# Substitutions in a minibinder against Aliamphritea YfcL

The starting design was a 69-residue minibinder against a YfcL family protein from Aliamphritea, or possibly one domain of it. Nothing was measured in the lab: all structures and outcomes are computed predictions.

Target: MTDYHTYAETVYQQLLNMEANASSEQLFTYSYLLGHISLISSAEGNTSEEFISSVEQSLEDAFKVDYLEDEDKADILSVWQQLNTAG

Starting design: PYKGFLRTMGFLLKLYAKNGFKFSEEEVKELFEEELSDFPLSEKLKRKLKKLFKSHLKRFSEVFEKRKQ

Predicted structure:
Amino acid sequence: MTDYHTYAETVYQQLLNMEANASSEQLFTYSYLLGHISLISSAEGNTSEEFISSVEQSLEDAFKVDYLEDEDKADILSVWQQLNTAG
Amino acid sequence: PYKGFLRTMGFLLKLYAKNGFKFSEEEVKELFEEELSDFPLSEKLKRKLKKLFKSHLKRFSEVFEKRKQ
């Protein structure tokens, strides 16, 4: 069982670790996701499920206003899924 | 590889949020742009990352600062 902030730190550190093997294209993807993880990490919650839901809502809201290609959105969501399956 | 870039970005975002916005959005953006110039990135990618970082800072301000909203 993992609380909100412990889970947030885990995925944040996992994303930092992925940088070691990043291509230029992946660096943008990781940077996009890092901002949302960092934002929600600074908010409050109780459970890892709440953290996950909040990050997903934050991404959904950002996708509506950012001019991202469909491939960029898919890449971001794929990395997010990777981070969540590590635990 | 771009060792340290994500760590630098995350540090600056957390600095902005955790210190009660002690640093202005512009001050943090300038720090990021200074750090970004030291990484071996294409100019196209640098422009994308600068725009992205600015949008992150604005999003942080909107969530954690209500004076202008």

The design sat on a mostly helical surface. From binder helix 1, L6 nestled among target L15, L16, E19, L27, Y30, S31 and L34, with M9 nearby. Along binder helix 3, K48, L49 and L52 gathered around target F28, H56 lay over target Y32 and G35, and R59, F60, V63 and F64 surrounded target L39. Each candidate was made from, and compared with, the best design so far, called the reference.

## F11E/L13F/L52Y

F11E/L13F/L52Y ranked far worse. In helix 1, E11 only grazed target Y12, as F11 had, while F13 leaned more fully on target G35 and S38. In helix 3, Y52 kept target F28 and Y32 but traded S31 for D66 and L68, and binder H56 lost its hydrogen bond to the target S31 backbone. Tyrosine may have been too bulky, though no substitution can be blamed individually.

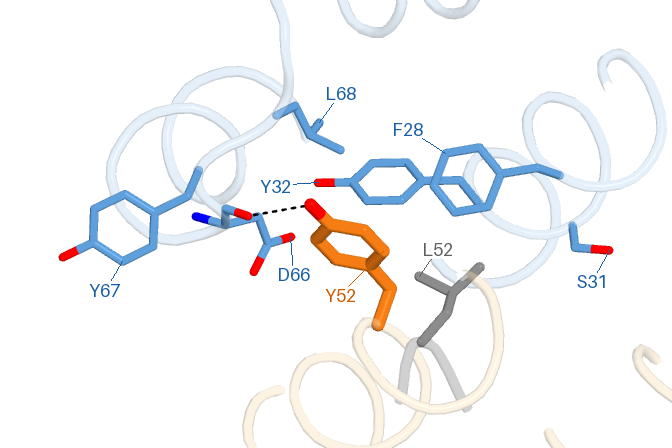
L52Y among target F28, S31, Y32, D66 and L68, with the old side chain gray, the new one orange and target residues blue. The close-ups each come from a single predicted structure, whose polar contacts are dashed; only those that persist from model to model count as bonds in the text.

## L52A

On its own, L52A was predicted to destabilize the complex. Leucine had packed against target F28, S31 and Y32, whereas alanine scarcely reached the two rings. The lost hydrophobic packing is the likely cause, and a new salt bridge from binder K48 to target D72 did not compensate.

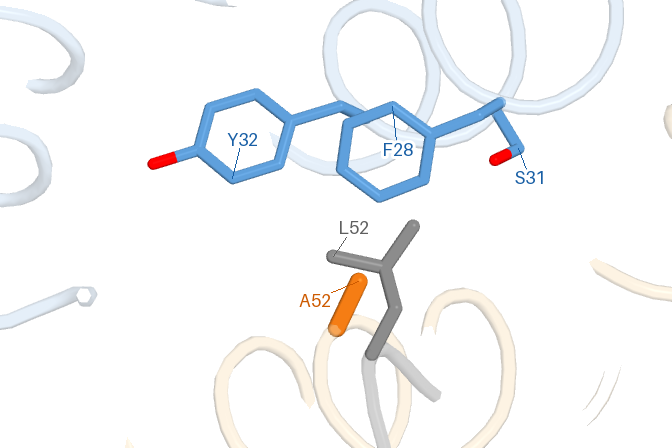
L52A beside target F28, S31 and Y32.

## L41I

L41I left the ranking about the same. Both isomers rested on target L27 from the loop before helix 3, so this contact seemed indifferent to where the side chain branched.

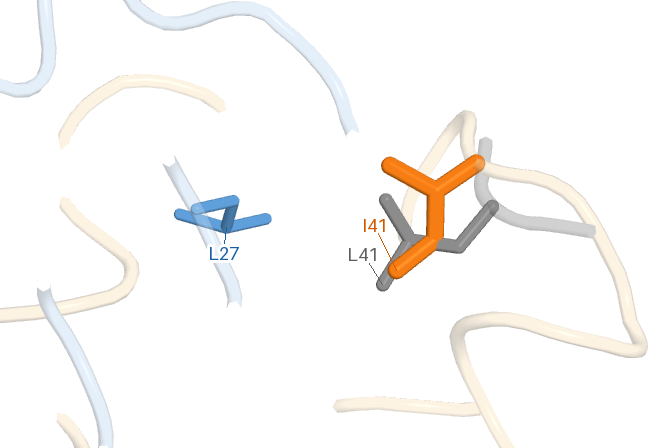
L41I next to target L27.

## L6V

With L6V, the modelled interface deteriorated. Valine retained target L16, E19 and L34 and the backbone hydrogen bond to E19, but let go of L15, L27, Y30 and S31. One carbon shorter and branched close to the backbone, it probably could not fill this largely hydrophobic pocket.

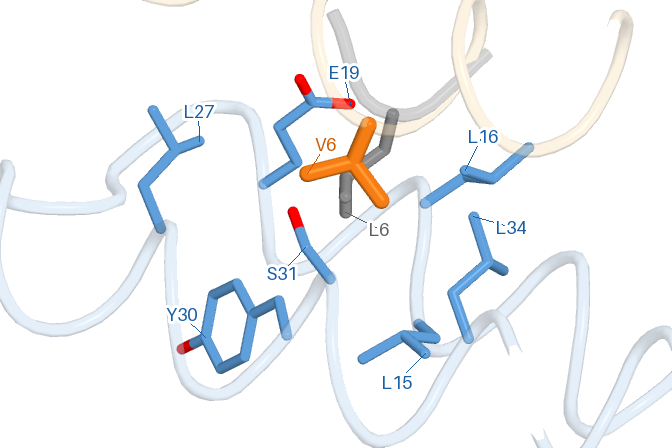
L6V with target L15, L16, E19, L27, Y30, S31 and L34.

## Y2V/R7W/L13A

The candidate carrying Y2V/R7W/L13A ranked worse. In the N-terminal loop, Y2 had hydrogen-bonded to target S24 and packed on S24 and L27; valine merely brushed E19. W7 lay on target L16 just as arginine had, and A13 gave up a faint contact with target G35 and S38. The smaller side chains may have cost some packing, but their effects were not separated.

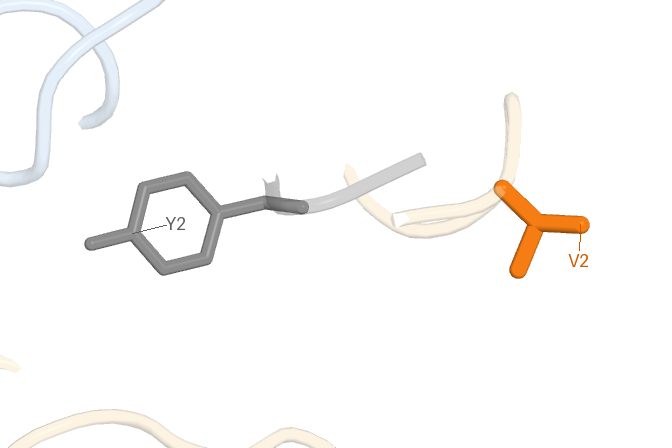
Y2V with the old binder laid onto the new pose and no target residue close enough to draw.

## K14E

K14E made no appreciable difference to the ranking. Lysine in helix 1 had lain against target Y12, and glutamate found no lasting partner. That contact apparently mattered little, since even a charge reversal was tolerated.

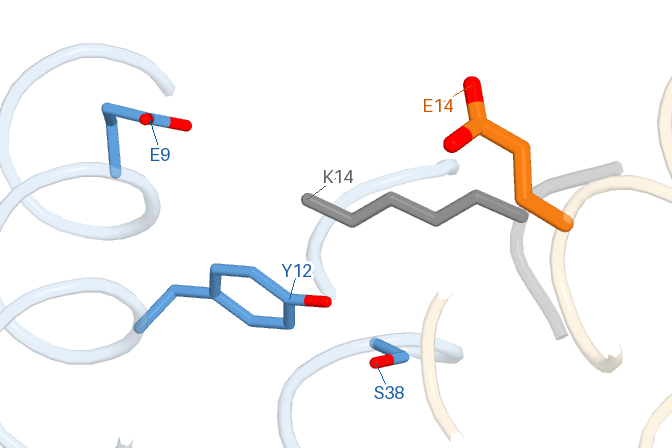
K14E near target E9, Y12 and S38.

## F5L

F5L was predicted to stabilize the complex and became the reference. At the start of helix 1, leucine made the same contacts as phenylalanine: a backbone hydrogen bond to target E19 and packing on target L27. Binder Y2 lost its hydrogen bond to target S24, and binder L41 left L27. The smaller side chain may have fitted more comfortably, but the contacts do not explain the gain.

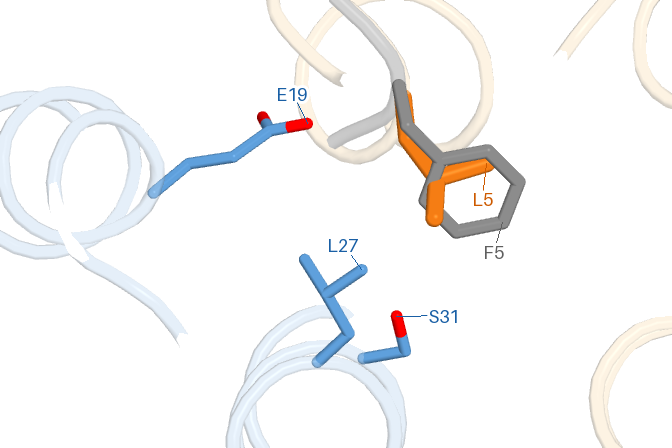
F5L beside target E19, L27 and S31.

## L49I

Adding L49I to the new reference had essentially no effect on rank. Isoleucine took over leucine's packing on target F28, suggesting that either aliphatic shape suited this helix 3 position.

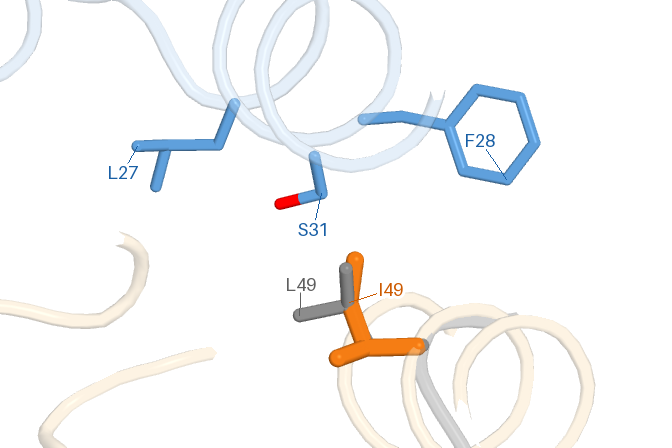
L49I with target L27, F28 and S31.

## K3R/K48E/L52I

The modelled interface deteriorated sharply under K3R/K48E/L52I. Loop position 3 had no persistent target contact before or after. E48 still touched target F28 but put a negative charge within range of target D72. I52 kept only F28, losing S31 and Y32, and binder L49 came off F28. Charge repulsion and poorer packing are both plausible causes.

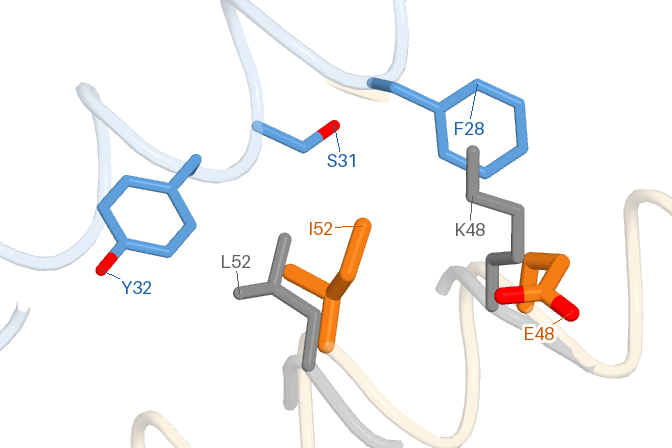
L52I and K48E near target F28, S31 and Y32.

## M9Y

M9Y ranked worse. Methionine had spanned target S31 and L34, while tyrosine held only S31. Nearby, binder H56 shifted its hydrogen bond from the backbone of target S31 to that of Y32. A flexible chain probably fitted this space between the binder helices better than a rigid ring.

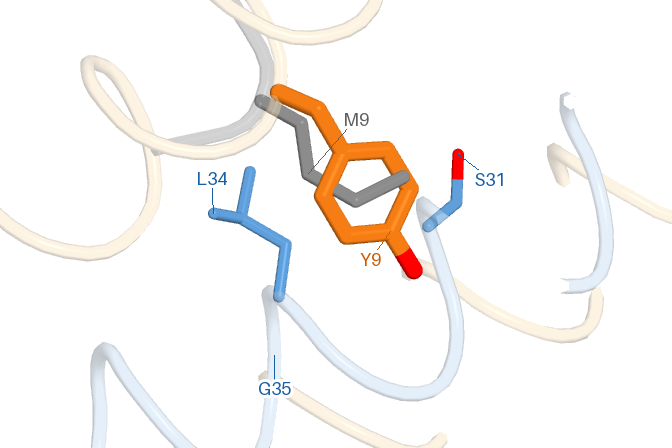
M9Y beside target S31, L34 and G35.

## L45F/L52A/R59S

L45F/L52A/R59S, all in helix 3, was predicted to destabilize the complex severely. The candidate could not be placed reliably, so its contacts are unknown. In the reference, L45 had rested on target S24, L52 on F28, S31 and Y32, and R59 on H36 and L39, with a salt bridge to D66. L52A had already been unfavorable alone, and shortening R59 may have removed a second support.

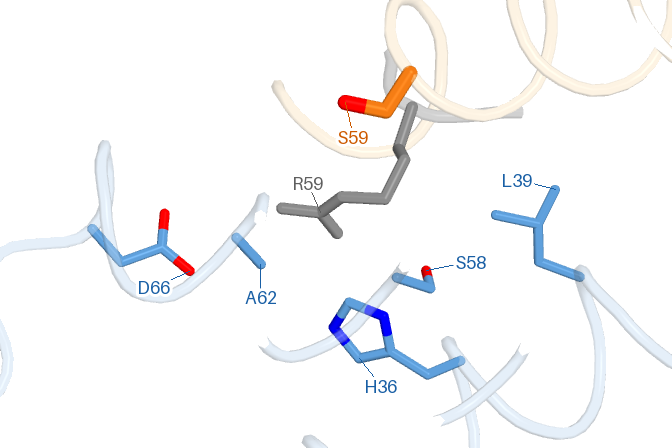
R59S laid onto the earlier design's pose, near target H36, L39, S58, A62 and D66.

## R7S/L45D/L52M

R7S/L45D/L52M ranked below the reference. S7 still touched target L16, D45 replaced packing on target S24 with a hydrogen bond, and M52 kept leucine's partners, target F28, S31 and Y32. With so much preserved, the contacts offer no clear explanation for the decline.

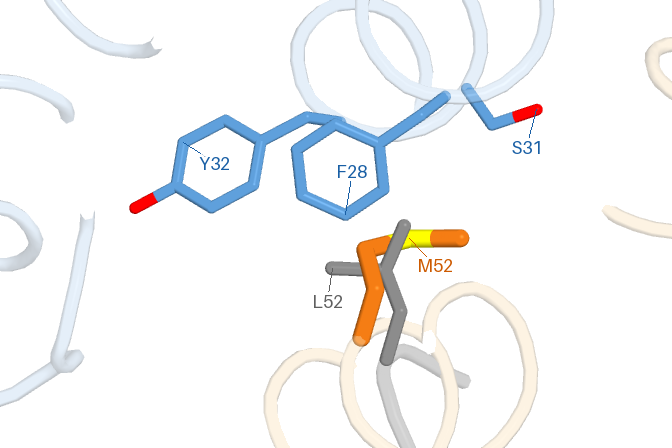
L52M against target F28, S31 and Y32.

## L13I/H56T/R59L

A large deterioration of the modelled interface followed L13I/H56T/R59L. I13 had no stable target contact. T56 stayed on target G35 but lost histidine's packing on Y32 and its hydrogen bond to the S31 backbone. L59 only skimmed target L39, giving up H36 and the D66 salt bridge. Weakening two neighboring turns of helix 3 together may have been too much.

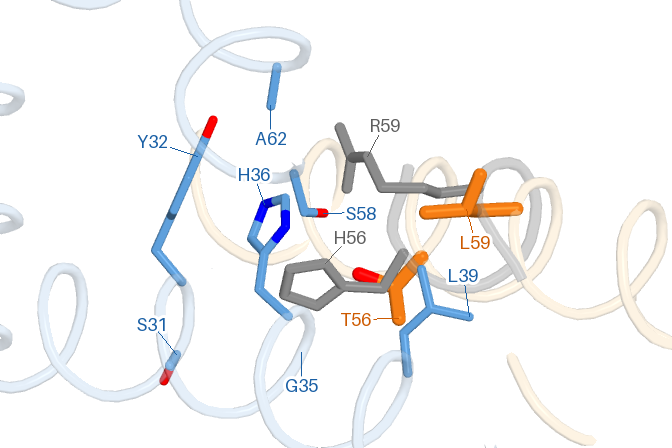
R59L and H56T with target S31, Y32, G35, H36, L39 and A62.

## K14Q/H56D/F64I

K14Q/H56D/F64I ranked about level with the reference. Q14 left target Y12 and grazed S38, D56 retained only a faint touch on target G35, and I64 lost phenylalanine's contacts with target L39 and S42. Binder R59 also lost its salt bridge to target D66. The contacts do not explain this tolerance, but it suggests that neither H56 nor that bridge was indispensable.

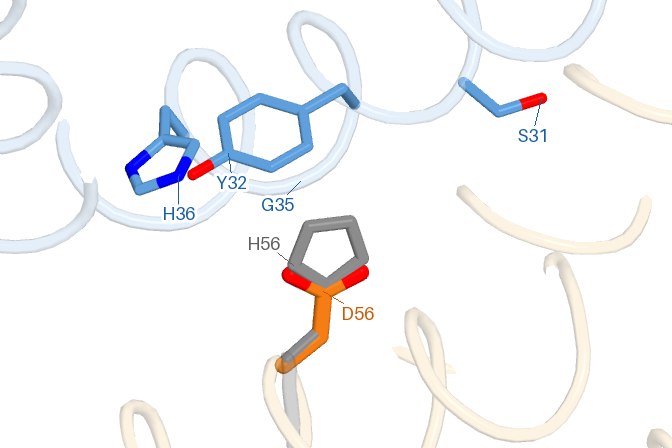
H56D near target S31, Y32, G35 and H36.

## G4S/G10D/K48R

The modelled interface improved with G4S/G10D/K48R, and all three joined F5L in the reference. Both glycines had made only glancing contacts. In the N-terminal loop, S4 now hydrogen-bonded to target E19. In helix 1, D10 hydrogen-bonded to target Y12 and S38 and packed on Y12 and L34, its carboxylate a natural partner for the two hydroxyls. R48 kept lysine's packing on target F28 and added a salt bridge to D72. These polar pairings probably helped, though none was tested alone.

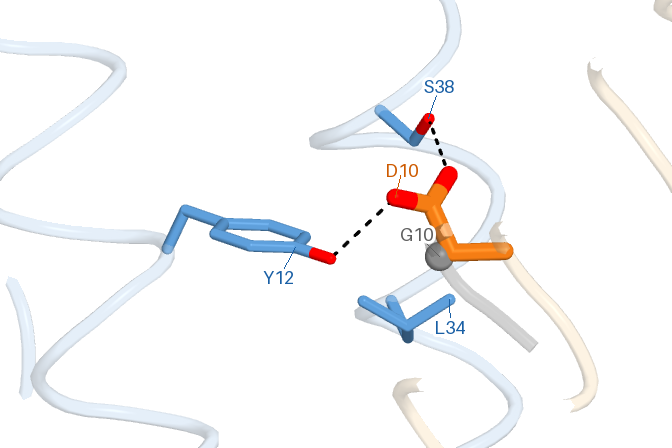
G10D among target Y12, L34 and S38.

## K44R

K44R, made on this updated reference, ranked much the same. Neither lysine nor arginine engaged the target consistently from this early position in helix 3, and the charge was conserved.

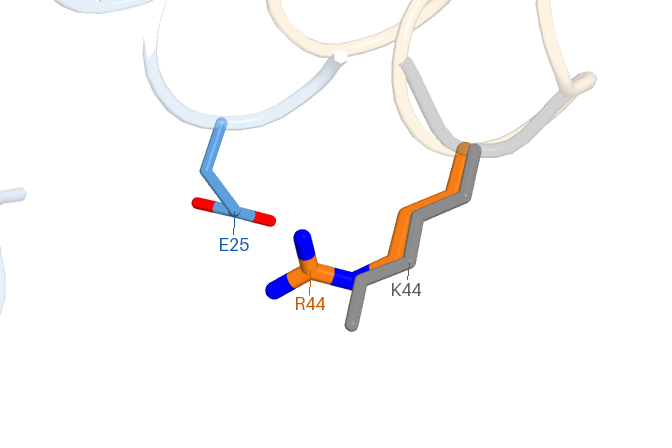
K44R near target E25.

## L5S/M9W/H56L

L5S/M9W/H56L ranked far below the reference. S5 kept the contacts with target E19 and L27 but offered less hydrophobic surface. W9 still packed on target S31 and L34 and hydrogen-bonded to the S31 backbone. L56 lost histidine's hydrogen bonds to the target S31 and Y32 backbones and lay on G35 and H36, while binder L52 came away from S31. As with M9Y, a ring may have crowded the site, although the other substitutions could also be responsible.

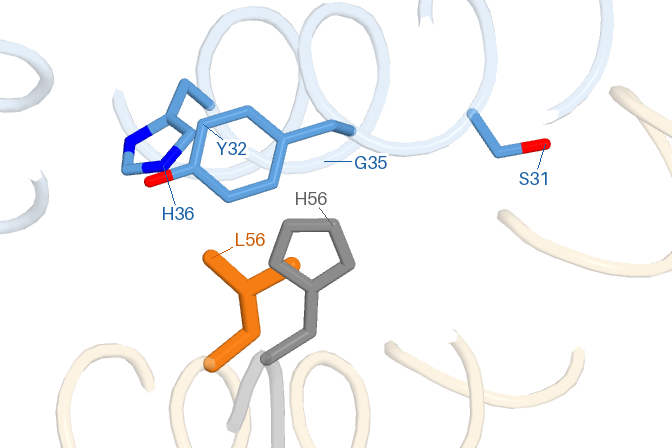
H56L with target S31, Y32, G35 and H36.

## S37K

S37K caused no notable change in rank. This helix 2 position had no sustained target contact as serine or lysine, so the added charge presumably had little to act on.

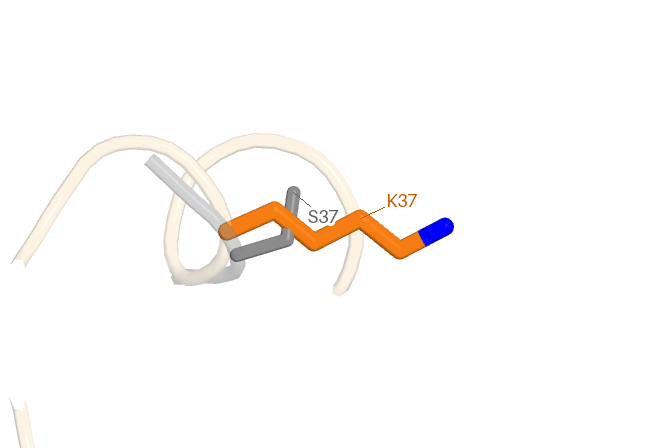
S37K, with no target residue close enough to draw.

## The resulting design

The best design overall carried G4S/F5L/G10D/K48R. It ranked far better than the start, and its interface was predicted with confidence.

Final design: PYKSLLRTMDFLLKLYAKNGFKFSEEEVKELFEEELSDFPLSEKLKRRLKKLFKSHLKRFSEVFEKRKQ

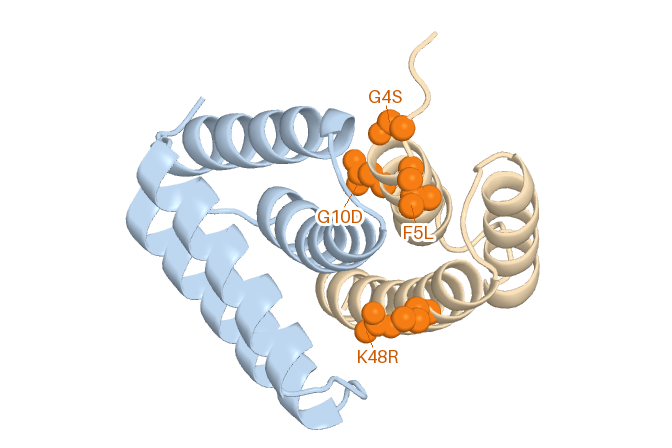
The whole final complex, with the target pale blue, the binder pale orange and side chains that differ from the start as orange spheres.

## What this target wants from a binder

The predictions favored a well-fitted aliphatic core: binder L6 in the pocket lined by target L15, L16, Y30 and L34, M9 across target S31 and L34, and L52 against target F28 and Y32. Leucine was also preferred to phenylalanine at binder position 5, beside target L27.

Around that core, they favored matched polar side chains, supported only as a set: binder S4 for target E19, D10 for target Y12 and S38, and R48 for target D72. Binder R59, by target H36 and D66, looked worth keeping, since both candidates that replaced it ranked far worse, albeit with other substitutions. Evidence for binder H56 was mixed, and F60 and V63, which covered target L39, were never varied. Binder positions 14, 37, 41, 44, 49 and 64 tolerated the replacements tried.

The clearest things to avoid, by these predictions, were shrinking binder L6 or L52 and putting tyrosine at position 9. Every replacement of L52 appeared in a lower-ranked candidate, as did tryptophan at 9 and glutamate at 48, though only alanine at 52 was isolated.